# Nanobody variants against very short patch repair endonuclease

Target, very short patch repair endonuclease from Eubacteriales: MRYRKNYKKLPGTPDIAITKYRIAIFCDSEFFHGYNWEIKKQKLGHNREYWIKKIERNMARDRENNFKLIAMDWIPMHFWGQEIQKHTGECVQAVEDLIFELQMSQFDVMISGTRDYIEDIKL

Starting nanobody (each chain is numbered sequentially): QVQLQESGGGLVQAGGSLRLSCAAAGRTSSIIGMGWFRQAPGKEREFVGTMLWIVSLTYYADSVKGRFIISRDNAKNTVYLQMNSLKPEDTAVYYCAAATSFSIGLSNADYWGQGTQVTVSS

Predicted structure:
Amino acid sequence: MRYRKNYKKLPGTPDIAITKYRIAIFCDSEFFHGYNWEIKKQKLGHNREYWIKKIERNMARDRENNFKLIAMDWIPMHFWGQEIQKHTGECVQAVEDLIFELQMSQFDVMISGTRDYIEDIKL
Amino acid sequence: QVQLQESGGGLVQAGGSLRLSCAAAGRTSSIIGMGWFRQAPGKEREFVGTMLWIVSLTYYADSVKGRFIISRDNAKNTVYLQMNSLKPEDTAVYYCAAATSFSIGLSNADYWGQGTQVTVSS
């Protein structure tokens, strides 16, 4: 199996890059990347203006990095930290489903150990 | 920069069908997936279903599996939600969403439409 951790050669430095399928995997912290932002923005307390600016800048940067990856024919995948911790099997299944569909599109690519390296991601 | 416009909402009797449309405009070449959420009065917005465009991979919430079908029009950057066997509990504002990345349940949706009301009467 061929993947790279913290792959600095790609926009946004994905936590895992599966180079054979051009899949870039990001593990996003809910606080810094704006999980449920419409509600969370309204509930911010101390230093509200600072955190709104910082989080919205992070969200915009994430979109820009996704645009760049897509232009390079990479597929960006984003998982929230809680999804990885509480729903690890679903995260692995989502990666495997995507790989299976890419194989059905006549790419002769097989990845073993997808579950292992997703489970190795430290949040 | 992507703009989403929903259409097709309305009033329908239980057991009926309705087809929602969502047209995407702007920087649409960056979109990897599109999908649907809904929000009933007094409840949080919930995932309905999504389609990943690259490989036509679809995912649905358990509450709508087998009744709702997402499809797309390759020529128009448009996705559809065909809603069959509608129930009063399907009553909600339905939102189109689009993402520049793949995520479970479209949890990283980047763009949202303004919503269209679907009302299912008994």

All structures and binding effects here are computed predictions, not measurements.

## The CDR2 and CDR3 contacts

Binder I54 rests against target I75, and binder N108 against target W80. Any binding benefit from I to R at position 54 with N to Y at position 108?

Result: Yes, a predicted benefit, and this variant becomes the baseline. R54 keeps the I75 contact and adds a salt bridge to target D73. Y108 lies against target H78 and W80 and hydrogen-bonds to D28. Either substitution could be responsible.

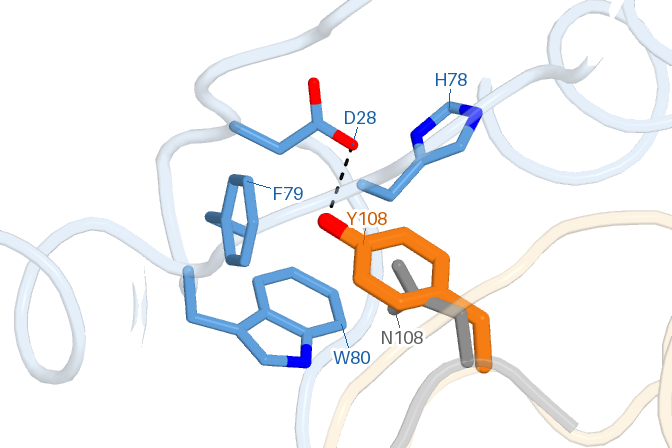
N to Y at position 108, with the old side chain gray, the new one orange, and target D28, H78 and W80 blue. Throughout, dashed lines are the polar contacts of just the one model drawn; the text follows the consensus of the predictions, so the two can differ.

Binder R54 pairs with target D73, and binder Y59 hydrogen-bonds to target D97. Does R to N at position 54 with Y to F at position 59 gain or lose affinity?

Result: It loses predicted affinity. N54 makes no steady contact, and F59 touches D97 but lacks the hydroxyl to bond with it. Either loss may matter.

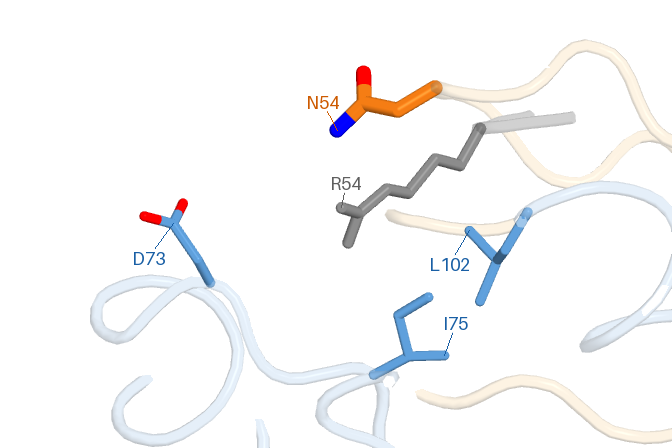
R to N at position 54, near target D73 and I75.

Binder L57 touches target D97 and E101, while binder I104 nestles among target F79, E90, C91 and A94. What would you anticipate from L to V at position 57 with I to N at position 104?

Result: A steep predicted decline, with no reliable bound structure. A polar amide may suit the largely nonpolar site around position 104 poorly, though the shorter V57 could contribute.

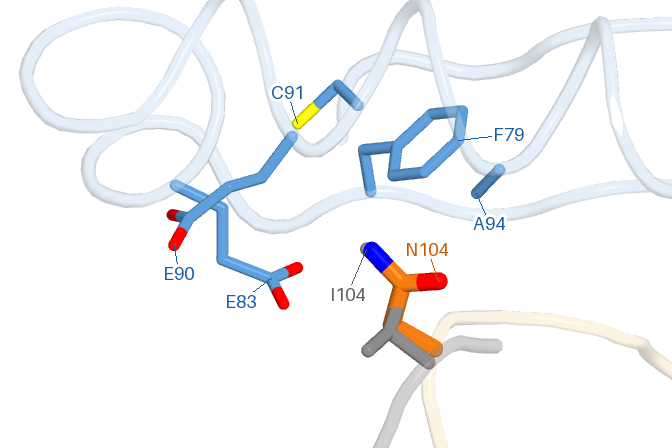
I to N at position 104, near target F79, E90, C91 and A94.

Binder V55 contacts target E101 and L102, and binder D110 contacts target R63. Any benefit from V to N at position 55 with D to I at position 110?

Result: None. The pair is a large predicted liability and leaves the binder's placement uncertain. Losing nonpolar packing on L102, or a negative charge beside R63, could explain it.

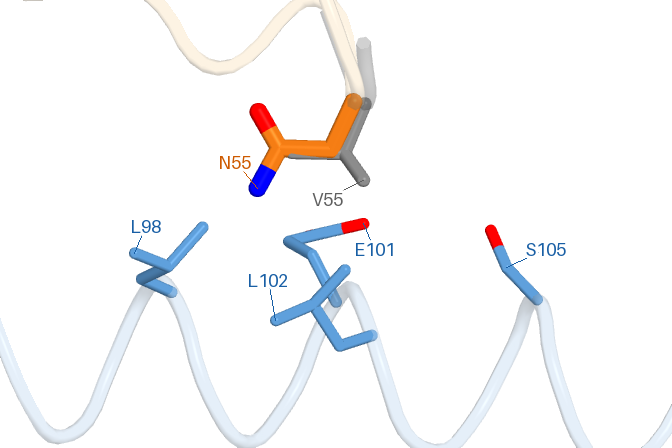
V to N at position 55, overlaid on the baseline pose near target E101 and L102.

## CDR1 and its neighbouring loops

Binder I32 leans on target I75. Does I to V at position 32 gain or lose affinity?

Result: It loses modelled affinity. V32 meets target I70 and P76 instead, so the shorter side chain may fit less snugly in this baseline.

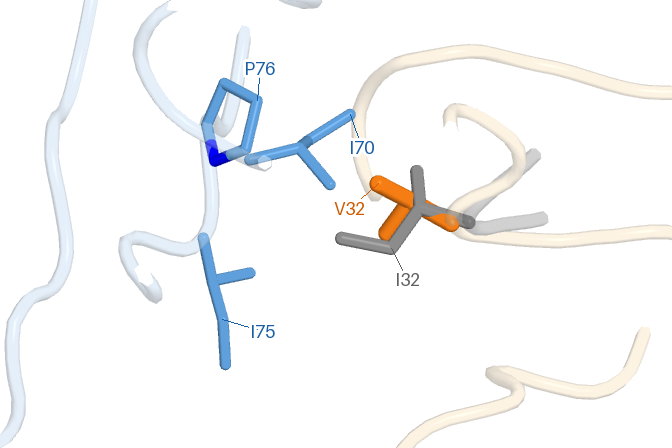
I to V at position 32, near target I70, I75 and P76.

Binder Y59 hydrogen-bonds to target D97, binder T100 bonds to target N66 and touches F67, and binder Y111 grazes target R63 and F67. What would you expect from Y to D at position 59, T to I at position 100 and Y to H at position 111?

Result: A large predicted decline, without a dependable complex. Possible causes include removing the hydroxyl that serves N66 and placing an acid beside D97.

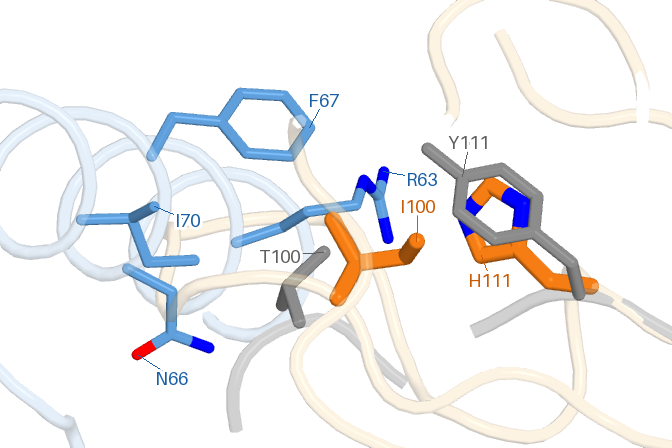
T to I at position 100 and Y to H at position 111, overlaid on the baseline pose near target R63, N66 and F67.

Binder S30 sits against target F67. Any benefit from S to R at position 30?

Result: None. It is a predicted liability. R30 keeps F67 and forms a salt bridge with target E64, but binder R27 loses its own F67 contact, which may outweigh the gain.

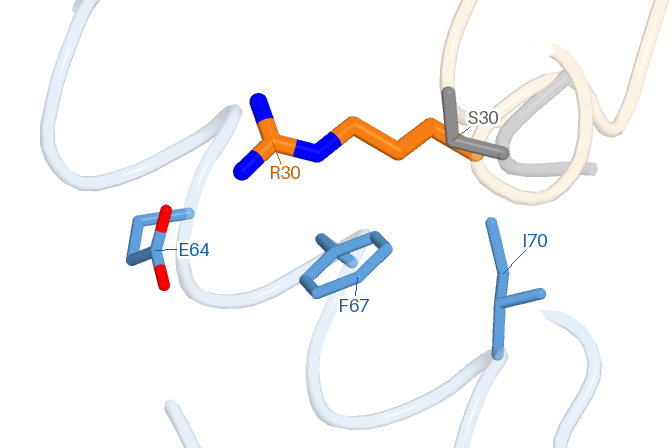
S to R at position 30, near target E64 and F67.

Binder L57 touches target D97 and E101. Binder F102 pairs backbones with target P76 and H78 and contacts M77 and L98. Does L to Y at position 57 with F to H at position 102 raise or lower affinity?

Result: Predicted affinity falls sharply, and no clear binding mode emerges. Histidine may be too polar for the M77 and L98 surface, or tyrosine too bulky at 57.

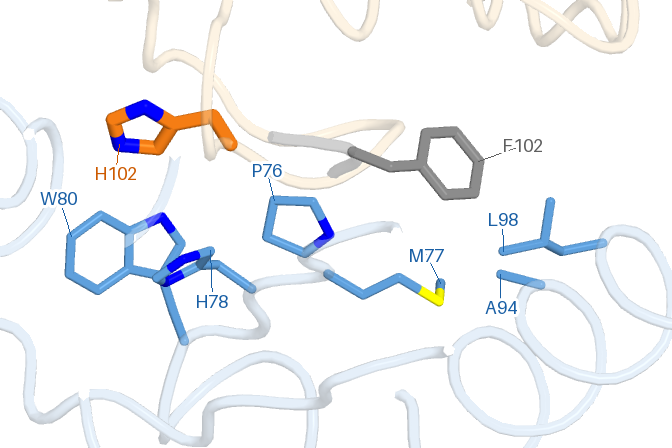
F to H at position 102, overlaid on the baseline pose near target P76, M77, H78 and L98.

With binder I32 against target I75, what would you anticipate from I to W at position 32?

Result: A large predicted decline, with no trustworthy placement. Tryptophan is probably too big for the space.

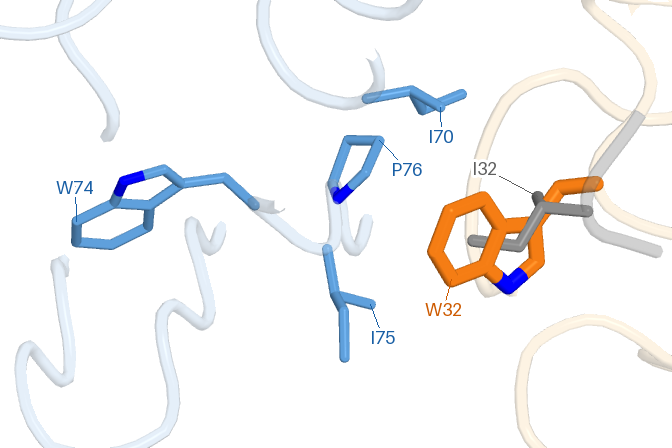
I to W at position 32, near target I70, I75 and P76.

Binder I32 touches target I75, binder S103 brushes target H78, and binder Y108 engages target D28, H78 and W80. Any benefit from I to L at position 32, S to T at position 103 and Y to S at position 108?

Result: None. Together they are a major predicted liability, and the complex is unresolved. The missing aromatic ring is a suspect, though this variant cannot separate the substitutions.

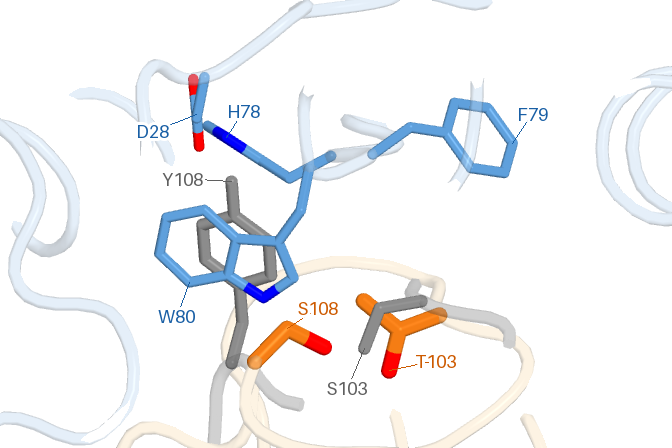
Y to S at position 108 and S to T at position 103, near target D28, H78 and W80.

## Around target W80 and D73

Binder Y108 hydrogen-bonds to target D28 and covers H78 and W80. Does Y to A at position 108 gain or lose affinity?

Result: It loses a great deal of predicted affinity, with no convincing docked structure. This isolates the tyrosine's importance, presumably because a methyl group replaces neither its ring nor its hydroxyl.

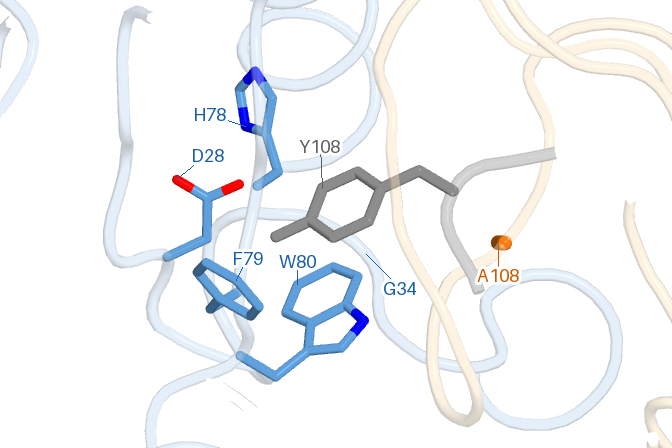
Y to A at position 108, near target D28, H78 and W80.

Binder V55 meets target E101 and L102, and binder S107 hydrogen-bonds to target W80. What would you expect from V to I at position 55 with S to E at position 107?

Result: A steep predicted decline, leaving the new contacts uncertain. E107 may be repelled by target E83 and E90, or I55 may crowd the helix.

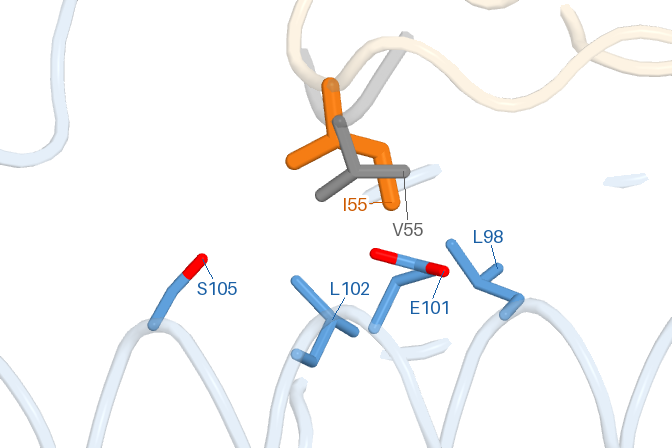
V to I at position 55, near target L98, E101 and L102.

Binder R54 forms a salt bridge with target D73 and lies along I75. Any benefit from R to Y at position 54?

Result: None. It is a modelled liability. Y54 retains I75 but gives up the salt bridge, the likely cost. Elsewhere, binder I32 loses target I75 and binder F102 gains target A94.

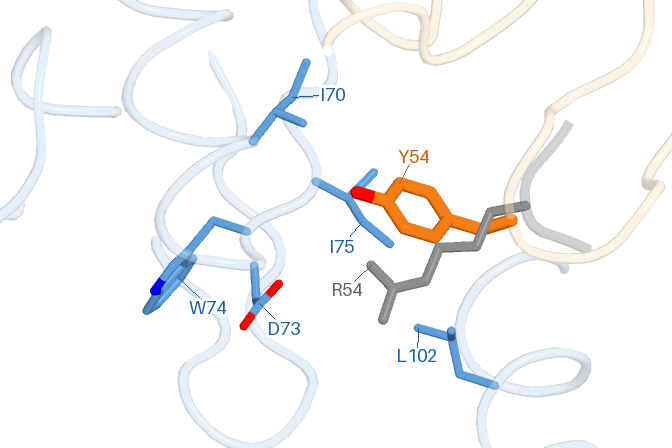
R to Y at position 54, near target D73 and I75.

Binder S107 hydrogen-bonds to target W80. Does S to R at position 107 gain or lose affinity?

Result: It gains predicted affinity and becomes the baseline. R107 bonds to W80 through its backbone and forms salt bridges with target E83 and E90, suggesting that positive charge suits this acidic patch.

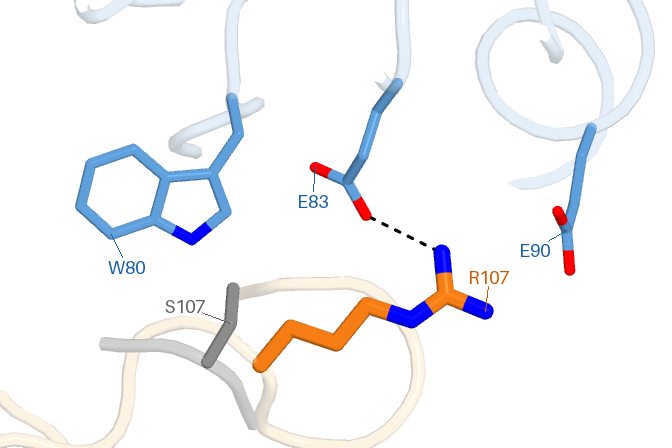
S to R at position 107, near target W80, E83 and E90.

Binder R54 pairs with target D73, binder L57 touches target E101, and binder R107 bridges target E83 and E90. What would you anticipate from R to K at position 54, L to P at position 57 and R to G at position 107?

Result: A large predicted decline, with no settled orientation. Lysine keeps the charge but reaches less far, proline may distort CDR2, and glycine cannot form salt bridges. Any could contribute.

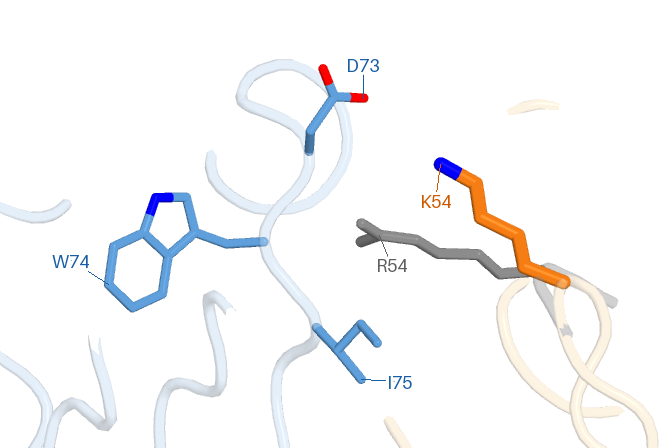
R to K at position 54, near target D73 and I75.

## Along the target strand at P76 and H78

Binder S101 lies against target P76 and H78. Any benefit from S to T at position 101?

Result: None. It is a large predicted liability, and the binder cannot be placed reliably. The extra methyl group may be hard to accommodate in this baseline.

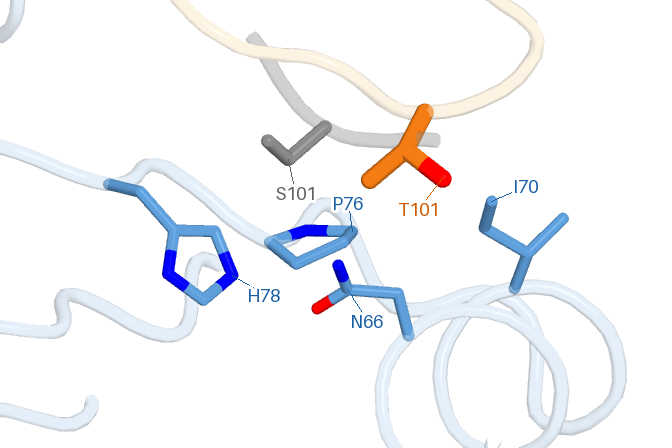
S to T at position 101, near target I70, P76 and H78.

Binder I32 contacts target I70 and I75, binder Y59 skims target D97 and L98, and binder Y108 hydrogen-bonds to target D28 and D62 while covering H78 and W80. Does affinity rise or fall with I to L at position 32, Y to H at position 59 and Y to N at position 108?

Result: Computed affinity drops sharply, without a credible bound arrangement. This fits the earlier losses on replacing Y108, although the other substitutions may share the blame.

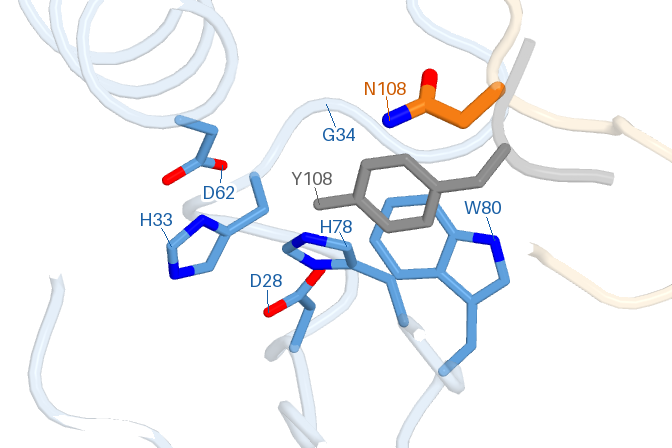
Y to N at position 108, near target D28, D62, H78 and W80.

Binder I32 contacts target I70 and I75, binder S101 meets target P76 and H78, and binder R107 bridges target E83 and E90. What would you expect from I to V at position 32, S to T at position 101 and R to S at position 107?

Result: A predicted improvement, and the new baseline. V32 touches I70 and P76, T101 hydrogen-bonds to the backbone of P76 and H78, and S107 bonds to target W80. Each residue fares worse in an earlier single comparison, so context matters. Perhaps the smaller V32 makes room for T101 beside P76, though S107 may also play a part.

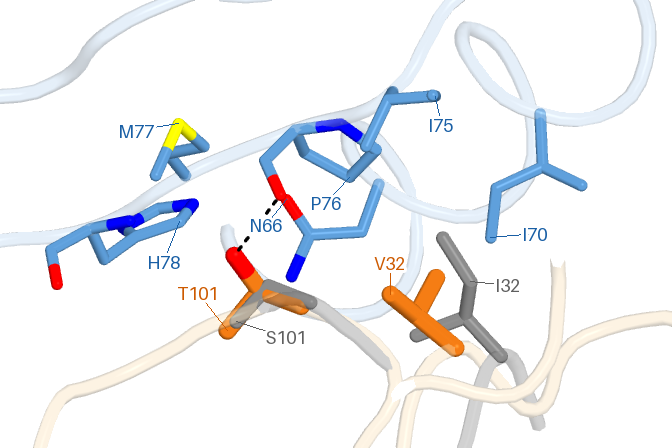
S to T at position 101 and I to V at position 32, near target I70, P76 and H78.

## The whole interface

This last variant is the best overall: QVQLQESGGGLVQAGGSLRLSCAAAGRTSSIVGMGWFRQAPGKEREFVGTMLWRVSLTYYADSVKGRFIISRDNAKNTVYLQMNSLKPEDTAVYYCAAATTFSIGLSYADYWGQGTQVTVSS

It differs from the start by V32, R54, T101 and Y108. It ranks far higher in predicted binding, with moderate confidence in the modelled interface.

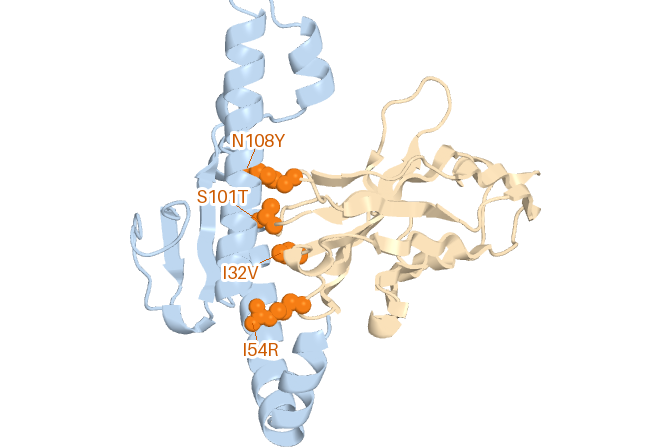
The final complex, with the target pale blue, the binder pale orange and side chains that differ from the start as orange spheres.

The predictions favor a CDR3 that pairs its backbone with the target strand at P76 and H78, with nonpolar binder F102 and I104 covering target M77, F79 and C91. The clearest side-chain preferences are tyrosine at binder position 108, for target D28, H78 and W80, and arginine at 54, for target D73. Binder V55, L57, Y59, T100 and D110 line the target's helices, though, like F102 and I104, they are tested only in combinations.

Threonine at binder position 101 is favored alongside V32 and S107, whereas arginine at 107 is favored alongside I32 and S101. The predictions argue against tryptophan at 32, arginine at 30, a neutral residue at 54 and a small one at 108, and more tentatively against polar residues at 102 or 104 and an acid at 107.